# Design review: a minibinder against a MerR family regulator

The target is a MerR family transcriptional regulator from Pseudomonadota, possibly a single domain of it. Its binding site is mostly helical, with arginines and glutamates surrounding a small hydrophobic patch.

Target sequence: MKIGTLARRSGLSAHTLRYYERIGLLPYADRDGSGQRDYDASILNWIEFLGRLKAANMPIREMLRYAELVEGGDRTFSQRREMLENQRERVKERLAELDACLRVLDRKIAFYSEAEERTGNDEPSNENTDAPTGTGT

Starting binder, 80 residues: GLSEEDQARIERLLDLFDRFIDAARRRPGSPEARALGARFEERELEFQQSLEDPEDLENFEYIMEVVGRRAARALARAAR

Predicted structure:
């Protein structure tokens, strides 16, 4: 496929795809008879994987090292596994942080939901004064 | 990580690098190739010194290592 089709399907600009090629995140593209870049469809799976790593805050230097290891073939399986294990631990830490945040939000939402029920159940107030008419608890 | 502004600066630095590699491939050791190489080294050092975050520096250094290895292979083929 051509770079324009790859950009549409990957969600990346053609500029970003060329940058990735220049720095080594993508292999140099094969050229057709007119000199245009021509990509195999398997590149989409690779780009999606890179996008996941980037979204998980993997540093660009680690993504580059991983890409080079992939080019090294089966000899680098152990090194690739170790890199992904390290990345998995960073993802777990981020998930734990988000889970803690979610629990705080749940407690706050429950508190305000309960407070609204007590205020609304005590008495409606439709005057311009903002005087609550409910009793606490 | 390297900001979008840092990425744009790296892209301009790589444009200068490509001009250097082109000149060196056509005429190795020429005054043009030496001048472009010197200009690139100056700009590379200026950018490197502007990076305050050690992680950004490590990322930049690794990018340049990869770019340099690819360029060395291209120049070796041209010298054939």
């Amino acid at each position: 496929m051509k770079i324009g089709t790859l950009a549409r399907r990957s969600g990346l600009s053609a500029h970003t795809l060329r940058y990735y090629e220049r720095i080594g995140l993508l292999p140099y593209a094969d050229r057709d008879g007119s000199g245009q870049r021509d990509y195999d469809a398997s590149i989409l799976n690779w780009i999606e994987f890179l996008g996941r790593l980037k979204a998980a805050n993997m540093p660009i230097r680690e993504m580059l090292r991983y890409a080079e290891l992939v080019e090294g073939g089966d000899r680098t399986f152990s090194q690739r596994r170790e890199m992904l294990e390290n990345q998995r631990e960073r993802v777990k830490e981020r998930l734990a942080e988000l889970d803690a945040c979610l629990r705080v939000l749940d407690r706050k939402i429950a508190f305000y939901s309960e407070a609204e029920e007590r205020t609304g159940n005590d008495e409606p107030s439709n005057e311009n004064t903002d005087a609550p008419t409910g009793t606490g608890t | 990580g390297l900001s979008e502004e840092d990425q744009a600066r790296i892209e301009r630095l790589l444009d200068l690098f490509d001009r250097f590699i082109d000149a060196a491939r056509r005429r190795p050791g020429s005054p043009e190739a030496r001048a472009l190489g010197a200009r690139f080294e100056e700009r590379e050092l200026e950018f490197q010194q502007s990076l305050e975050d050690p992680e950004d520096l490590e990322n930049f250094e690794y990018i340049m290592e990869v770019v340099g290895r690819r360029a060395a292979r291209a120049l070796a083929r041209a010298a054939r």

The binder's first helix meets target Tyr19 and Arg22, while its third runs past target Arg61, Leu64 and Glu68. All structures, and all verdicts on binding, are computed rather than measured. Each variant builds on the best design so far.

## Glu11 to Asp, Glu55 to Asp, Val67 to Ile

Binder Glu11 hydrogen-bonds to target His15 and rests against Tyr19, Glu55 forms a salt bridge with target Arg61, and Val67 grazes target Arg22 and Ile23. Carrying these swaps, the binder is predicted to be weaker than the starting design. No reliable bound arrangement emerges. The shorter acids may fall short of their partners, but no single swap can be blamed.

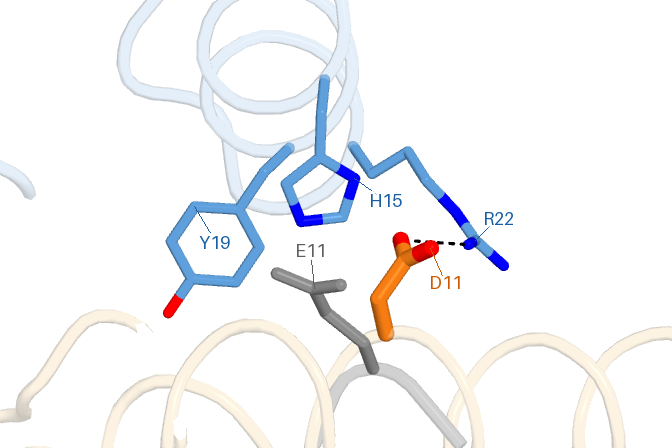
Glu11 to Asp, with the old side chain gray, the new one orange, and target His15, Tyr19 and Arg22 blue. Throughout, dashed lines are the polar contacts of just the one model drawn; the discussion ignores those that don't recur across predictions.

## Asn59 to Asp

Binder Asn59 lies against target Ile60 and Arg61, hydrogen-bonding to the arginine's backbone and side chain. Swap in Asp and the binder ends up stronger in the prediction. Asp59 stays against Ile60 and forms a salt bridge with Arg61, probably benefiting from added charge with almost no change in shape. The swap is carried forward.

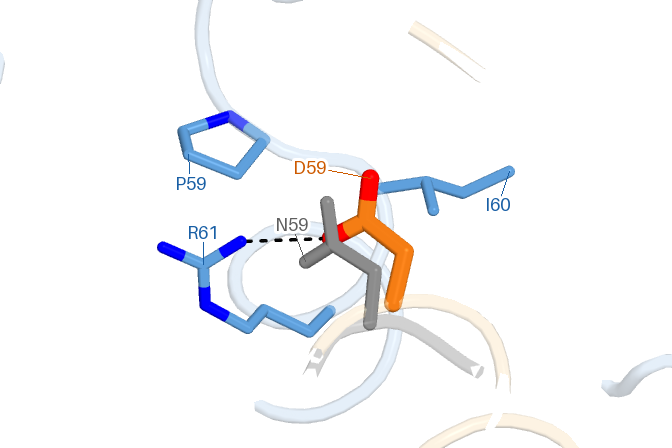
Asn59 to Asp, beside target Pro59, Ile60 and Arg61.

## Arg70 to Tyr

Binder Arg70, on the third helix, hydrogen-bonds to the backbone of target Glu21 and Leu26 and leans on Tyr28. The Tyr70 variant is predicted to bind far more weakly than the best design so far. Its placement is uncertain, but a rigid phenol probably cannot reproduce the way arginine reaches and bridges backbone carbonyls.

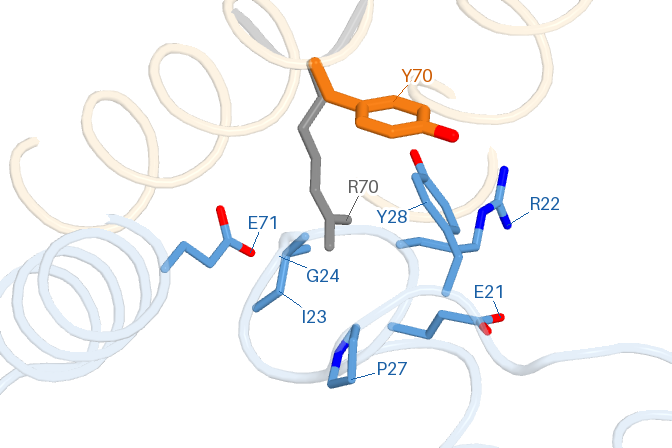
Arg70 to Tyr, overlaid on the earlier design's pose near target Glu21, Gly24 and Tyr28.

## Leu14 to Gln

Binder Leu14, on the first helix, rests against target Arg22. With Gln here, expect a much poorer binder than the best design so far. The model finds no convincing fit. A polar amide may be a poor partner for the hydrocarbon stem of the arginine.

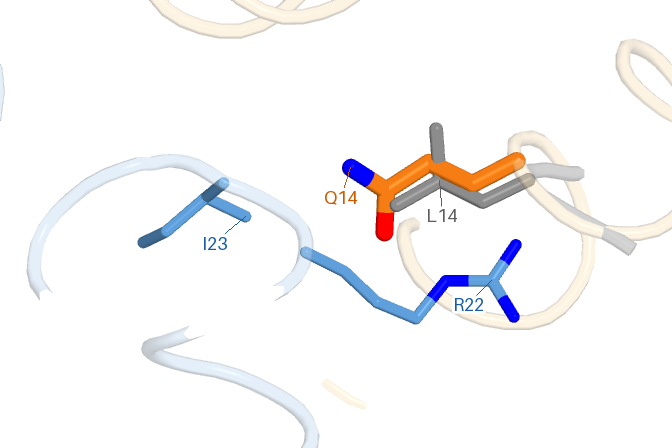
Leu14 to Gln, beside target Arg22 and Ile23.

## Asp18 to Arg, Asp59 to Glu, Val66 to Met

Binder Asp18 and Asp59 pair with target Arg22 and Arg61 respectively, while Val66 skims target Ile23, Gly24, Leu64 and Glu68. Compared with the best design so far, this variant shows a large loss of predicted affinity. Its contacts cannot be assigned. Repulsion between binder Arg18 and target Arg22 is plausible, though either other swap could contribute.

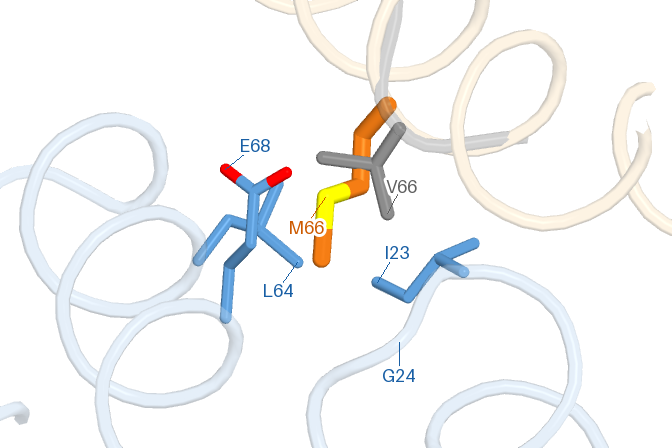
Val66 to Met, among target Ile23, Gly24, Leu64 and Glu68.

## Asp15 to Glu

Binder Asp15 forms a salt bridge with target Arg22. Modelled with the target, the Glu15 variant seems a weaker binder. Glu15 makes no consistent contact despite keeping the charge, suggesting that this pairing depends on side-chain length.

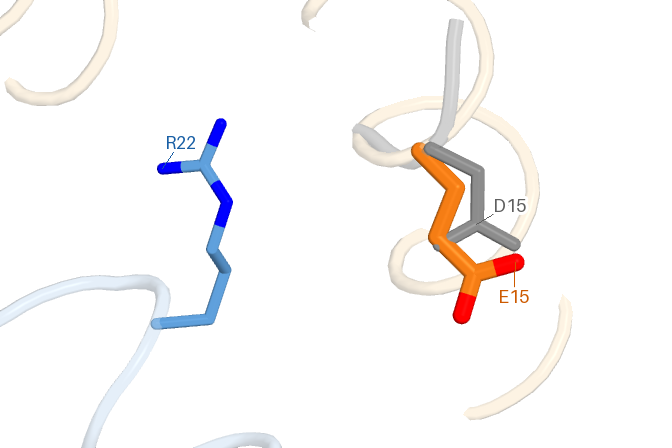
Asp15 to Glu, near target Arg22.

## Glu11 to Tyr

Binder Glu11 touches target His15 and Tyr19, with a hydrogen bond to His15 and a backbone hydrogen bond to Arg22. Carrying Tyr, the binder is predicted to be about level with the best design so far. The ring lies against target Arg18, Tyr19 and Arg22, but the His15 bond disappears, as does binder Asp15's salt bridge. Gains and losses may cancel, and the swap is not kept.

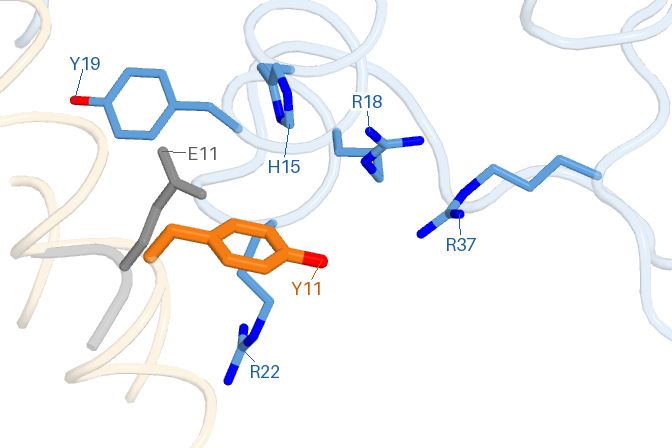
Glu11 to Tyr, with target His15, Arg18, Tyr19, Arg22 and Arg37.

## Val66 to Phe

Binder Val66 only brushes the target around Ile23 and Leu64. Swap in Phe and predicted binding ends up weaker. The ring settles against target Ile23, Gly24 and Glu68, but binder Tyr62 loses its hydrogen bond to target Glu68, and binder Arg70 its bond to the target's Glu21 backbone. The extra bulk seems to displace its neighbours.

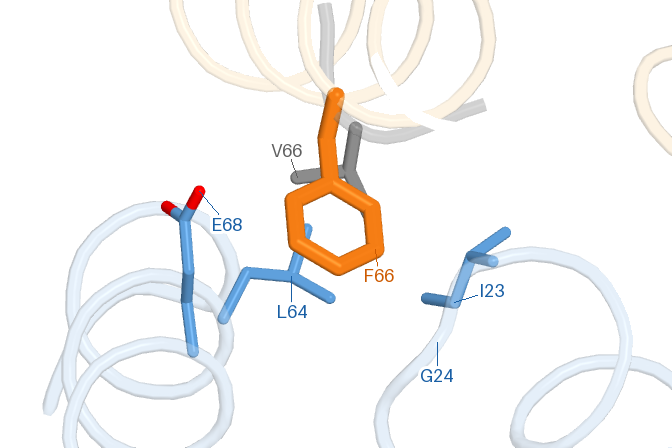
Val66 to Phe, among target Ile23, Gly24, Leu64 and Glu68.

## Leu14 to Met

Binder Leu14 sits against target Arg22. The Met14 variant is computed to be a weaker binder than the best design so far. Methionine keeps that contact and also reaches target Ile23, so the contacts do not explain the loss.

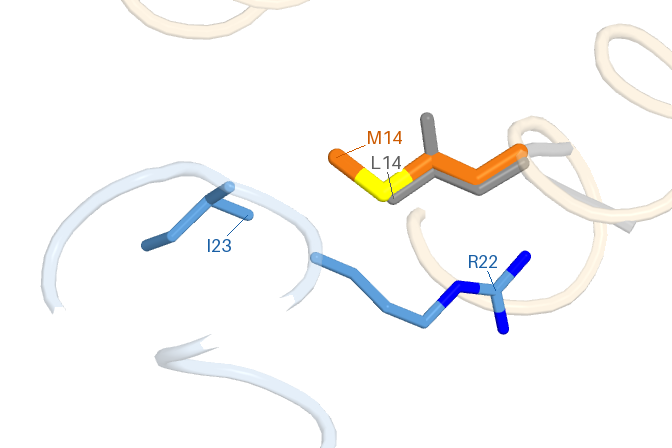
Leu14 to Met, beside target Arg22 and Ile23.

## Glu55 to Leu

Binder Glu55, early in the third helix, pairs with target Arg61. With Leu here, the prediction is a far poorer binder than the best design so far. No dependable complex emerges. Leucine cannot form the salt bridge, and probably puts a greasy group where charge is needed.

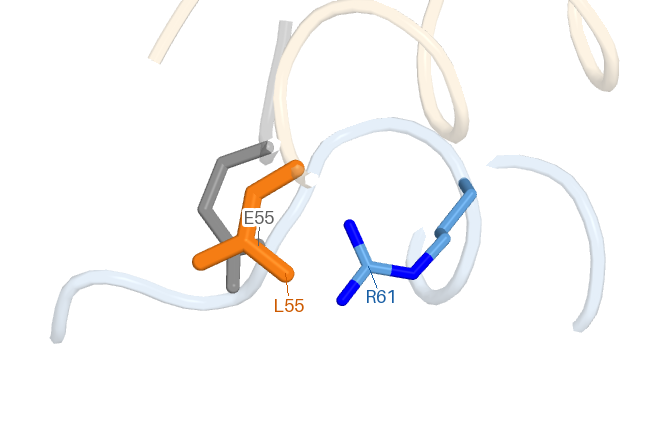
Glu55 to Leu, near target Arg61.

## Glu11 to Thr, Arg69 to His, Arg70 to Gln

Binder Glu11 contacts target His15, Tyr19 and Arg22, Arg69 pairs with target Glu68, and Arg70 holds the target backbone. Against the best design so far, this variant shows a steep drop in computed affinity. Thr11 scarcely reaches the target, His69 and Gln70 make no lasting contact, and binder Tyr62 loses target Arg65 and Glu68. The shorter side chains probably lack reach, though their effects cannot be separated.

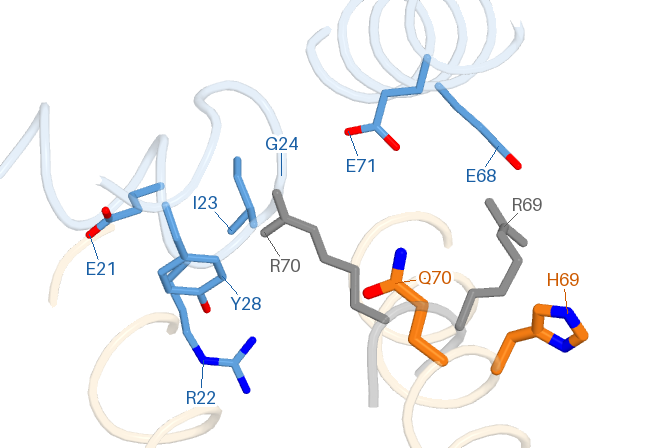
Arg70 to Gln and Arg69 to His, near target Glu21, Tyr28, Glu68 and Glu71.

## Asp59 to Trp

Binder Asp59 touches target Ile60 and pairs with Arg61. Modelled in complex, the Trp59 variant appears much weaker. It has no trustworthy placement, plausibly because the swap removes the charge and forces a large ring into a close contact.

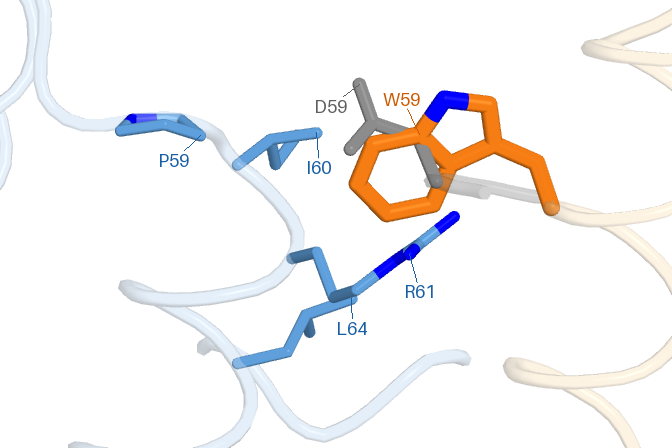
Asp59 to Trp, beside target Pro59, Ile60, Arg61 and Leu64.

## Glu11 to Met, Asp18 to Ser, Glu58 to Ala

Binder Glu11 hydrogen-bonds to target His15, while Asp18 and Glu58 form salt bridges with target Arg22 and Arg61 respectively. Carrying all three swaps, the binder is predicted to be far stronger than the best design so far, and all are kept.

Met11 lies along target Arg18, Tyr19 and Arg22, Ser18 just grazes Arg22, and Ala58 still touches Arg61. Binder Ile63 loses contact with target Leu64. Hydrophobic packing and less crowding of negative charges may outweigh the lost salt bridges, but the credit belongs to the set.

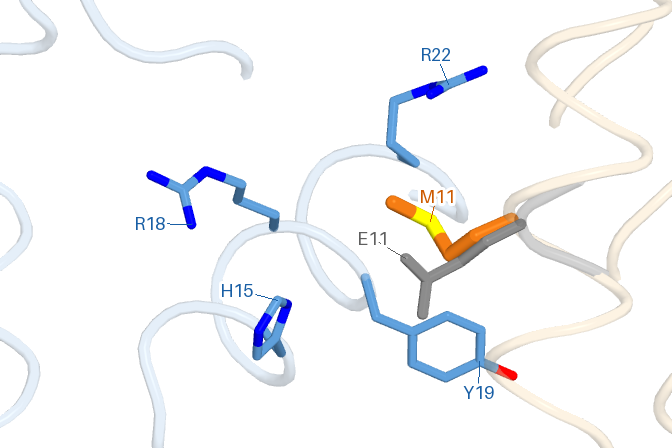
Glu11 to Met, with target His15, Arg18, Tyr19 and Arg22.

## Tyr62 to Met

Binder Tyr62 lies across target Arg61, Leu64 and Arg65 and hydrogen-bonds to Glu68. Swap in Met and modelled binding ends up stronger. Met62 keeps the packing without the hydrogen bond, binder Ile63 regains target Leu64, and binder Arg73 gains a salt bridge with target Glu71. A flexible, nonpolar chain may let the helix seat better. This swap is carried forward.

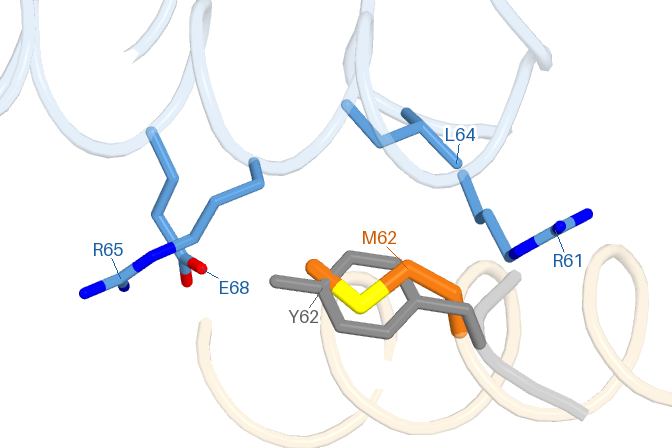
Tyr62 to Met, against target Arg61, Leu64, Arg65 and Glu68.

## Met62 to His

Binder Met62 spans target Arg61, Leu64 and Arg65. The His62 variant is predicted to bind more weakly than the best design so far. Histidine keeps Arg61 and Leu64 but misses Arg65, suggesting that a shorter, polar ring covers this surface less well.

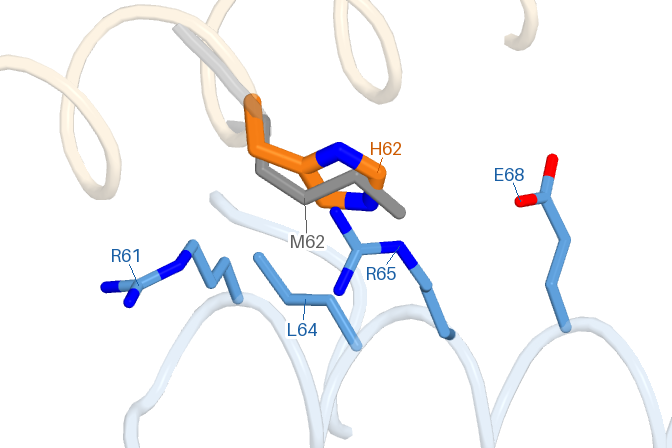
Met62 to His, with target Arg61, Leu64, Arg65 and Glu68.

## Leu2 to Trp, Met62 to His, Arg69 to Asn

Binder Leu2, in a loop, brushes target Tyr19, Met62 covers target Arg61, Leu64 and Arg65, and Arg69 pairs with target Glu68. With these swaps, expect a far poorer binder than the best design so far. Trp2 only grazes target Ile60, His62 again misses Arg65, and Asn69 has no stable partner. The drop exceeds that of His62 alone, perhaps because of the lost salt bridge, although Trp2 may contribute.

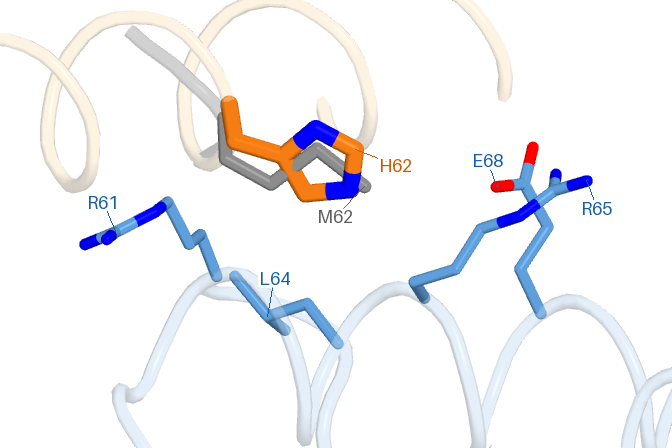
Met62 to His in the triple variant, with target Arg61, Leu64, Arg65 and Glu68.

## Met62 to Leu, Arg69 to Ile, Arg70 to Ala

Binder Met62 covers the patch around target Leu64, Arg69 pairs with target Glu68, and Arg70 bonds to the backbone of target Glu21 and Leu26. Relative to the best design so far, this variant shows a large loss of predicted affinity. It cannot be placed with confidence. Removing both arginines is a likely cause, and the effect of Leu62 alone is unknown.

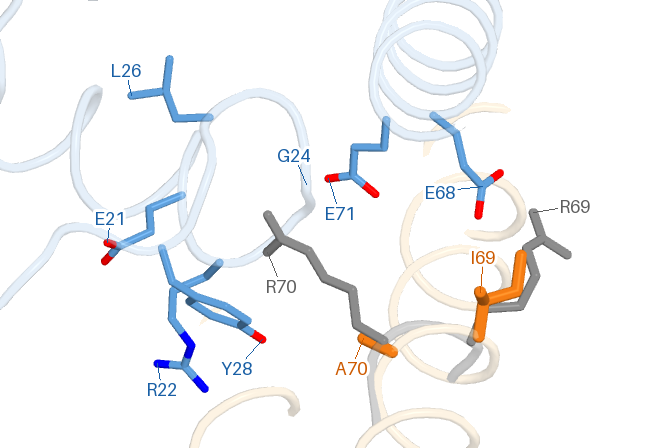
Arg70 to Ala and Arg69 to Ile, overlaid on the earlier design's pose near target Glu21, Leu26, Tyr28 and Glu68.

## The resulting design

The best design overall carries Glu11 to Met, Asp18 to Ser, Glu58 to Ala, Asn59 to Asp and Tyr62 to Met. It is predicted to bind far better than the start, with a confidently modelled interface.

Final sequence: GLSEEDQARIMRLLDLFSRFIDAARRRPGSPEARALGARFEERELEFQQSLEDPEDLADFEMIMEVVGRRAARALARAAR

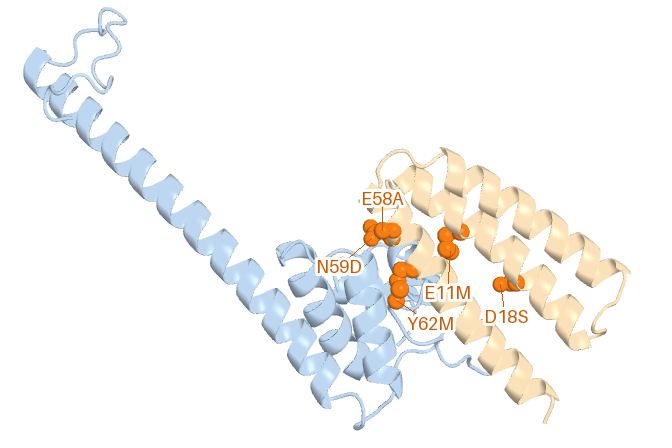
The final complex, with the target pale blue, the binder pale orange and the changed side chains as orange spheres.

## What this target wants

Around target Arg61, the predictions favor acids at binder positions 55 and 59, specifically Glu and Asp, with a flexible, nonpolar Met62 beside them. Further along, they favor long, basic side chains: binder Arg70 for the target backbone and, on less direct evidence, Arg69 and Arg73 for target Glu68 and Glu71.

Around target Tyr19 and Arg22, they favor binder Leu14 and the short acid Asp15. Not every salt bridge is needed: hydrophobic Met11 is favored as a set with small Ala58 and Ser18, the last of which hydrogen-bonds to target Arg22 in the final model.

The predictions argue against large rings at binder positions 59, 66 and 70, against lengthening Asp15 or replacing Leu14 with Gln or Met, and against stripping charge from positions 55, 69 and 70.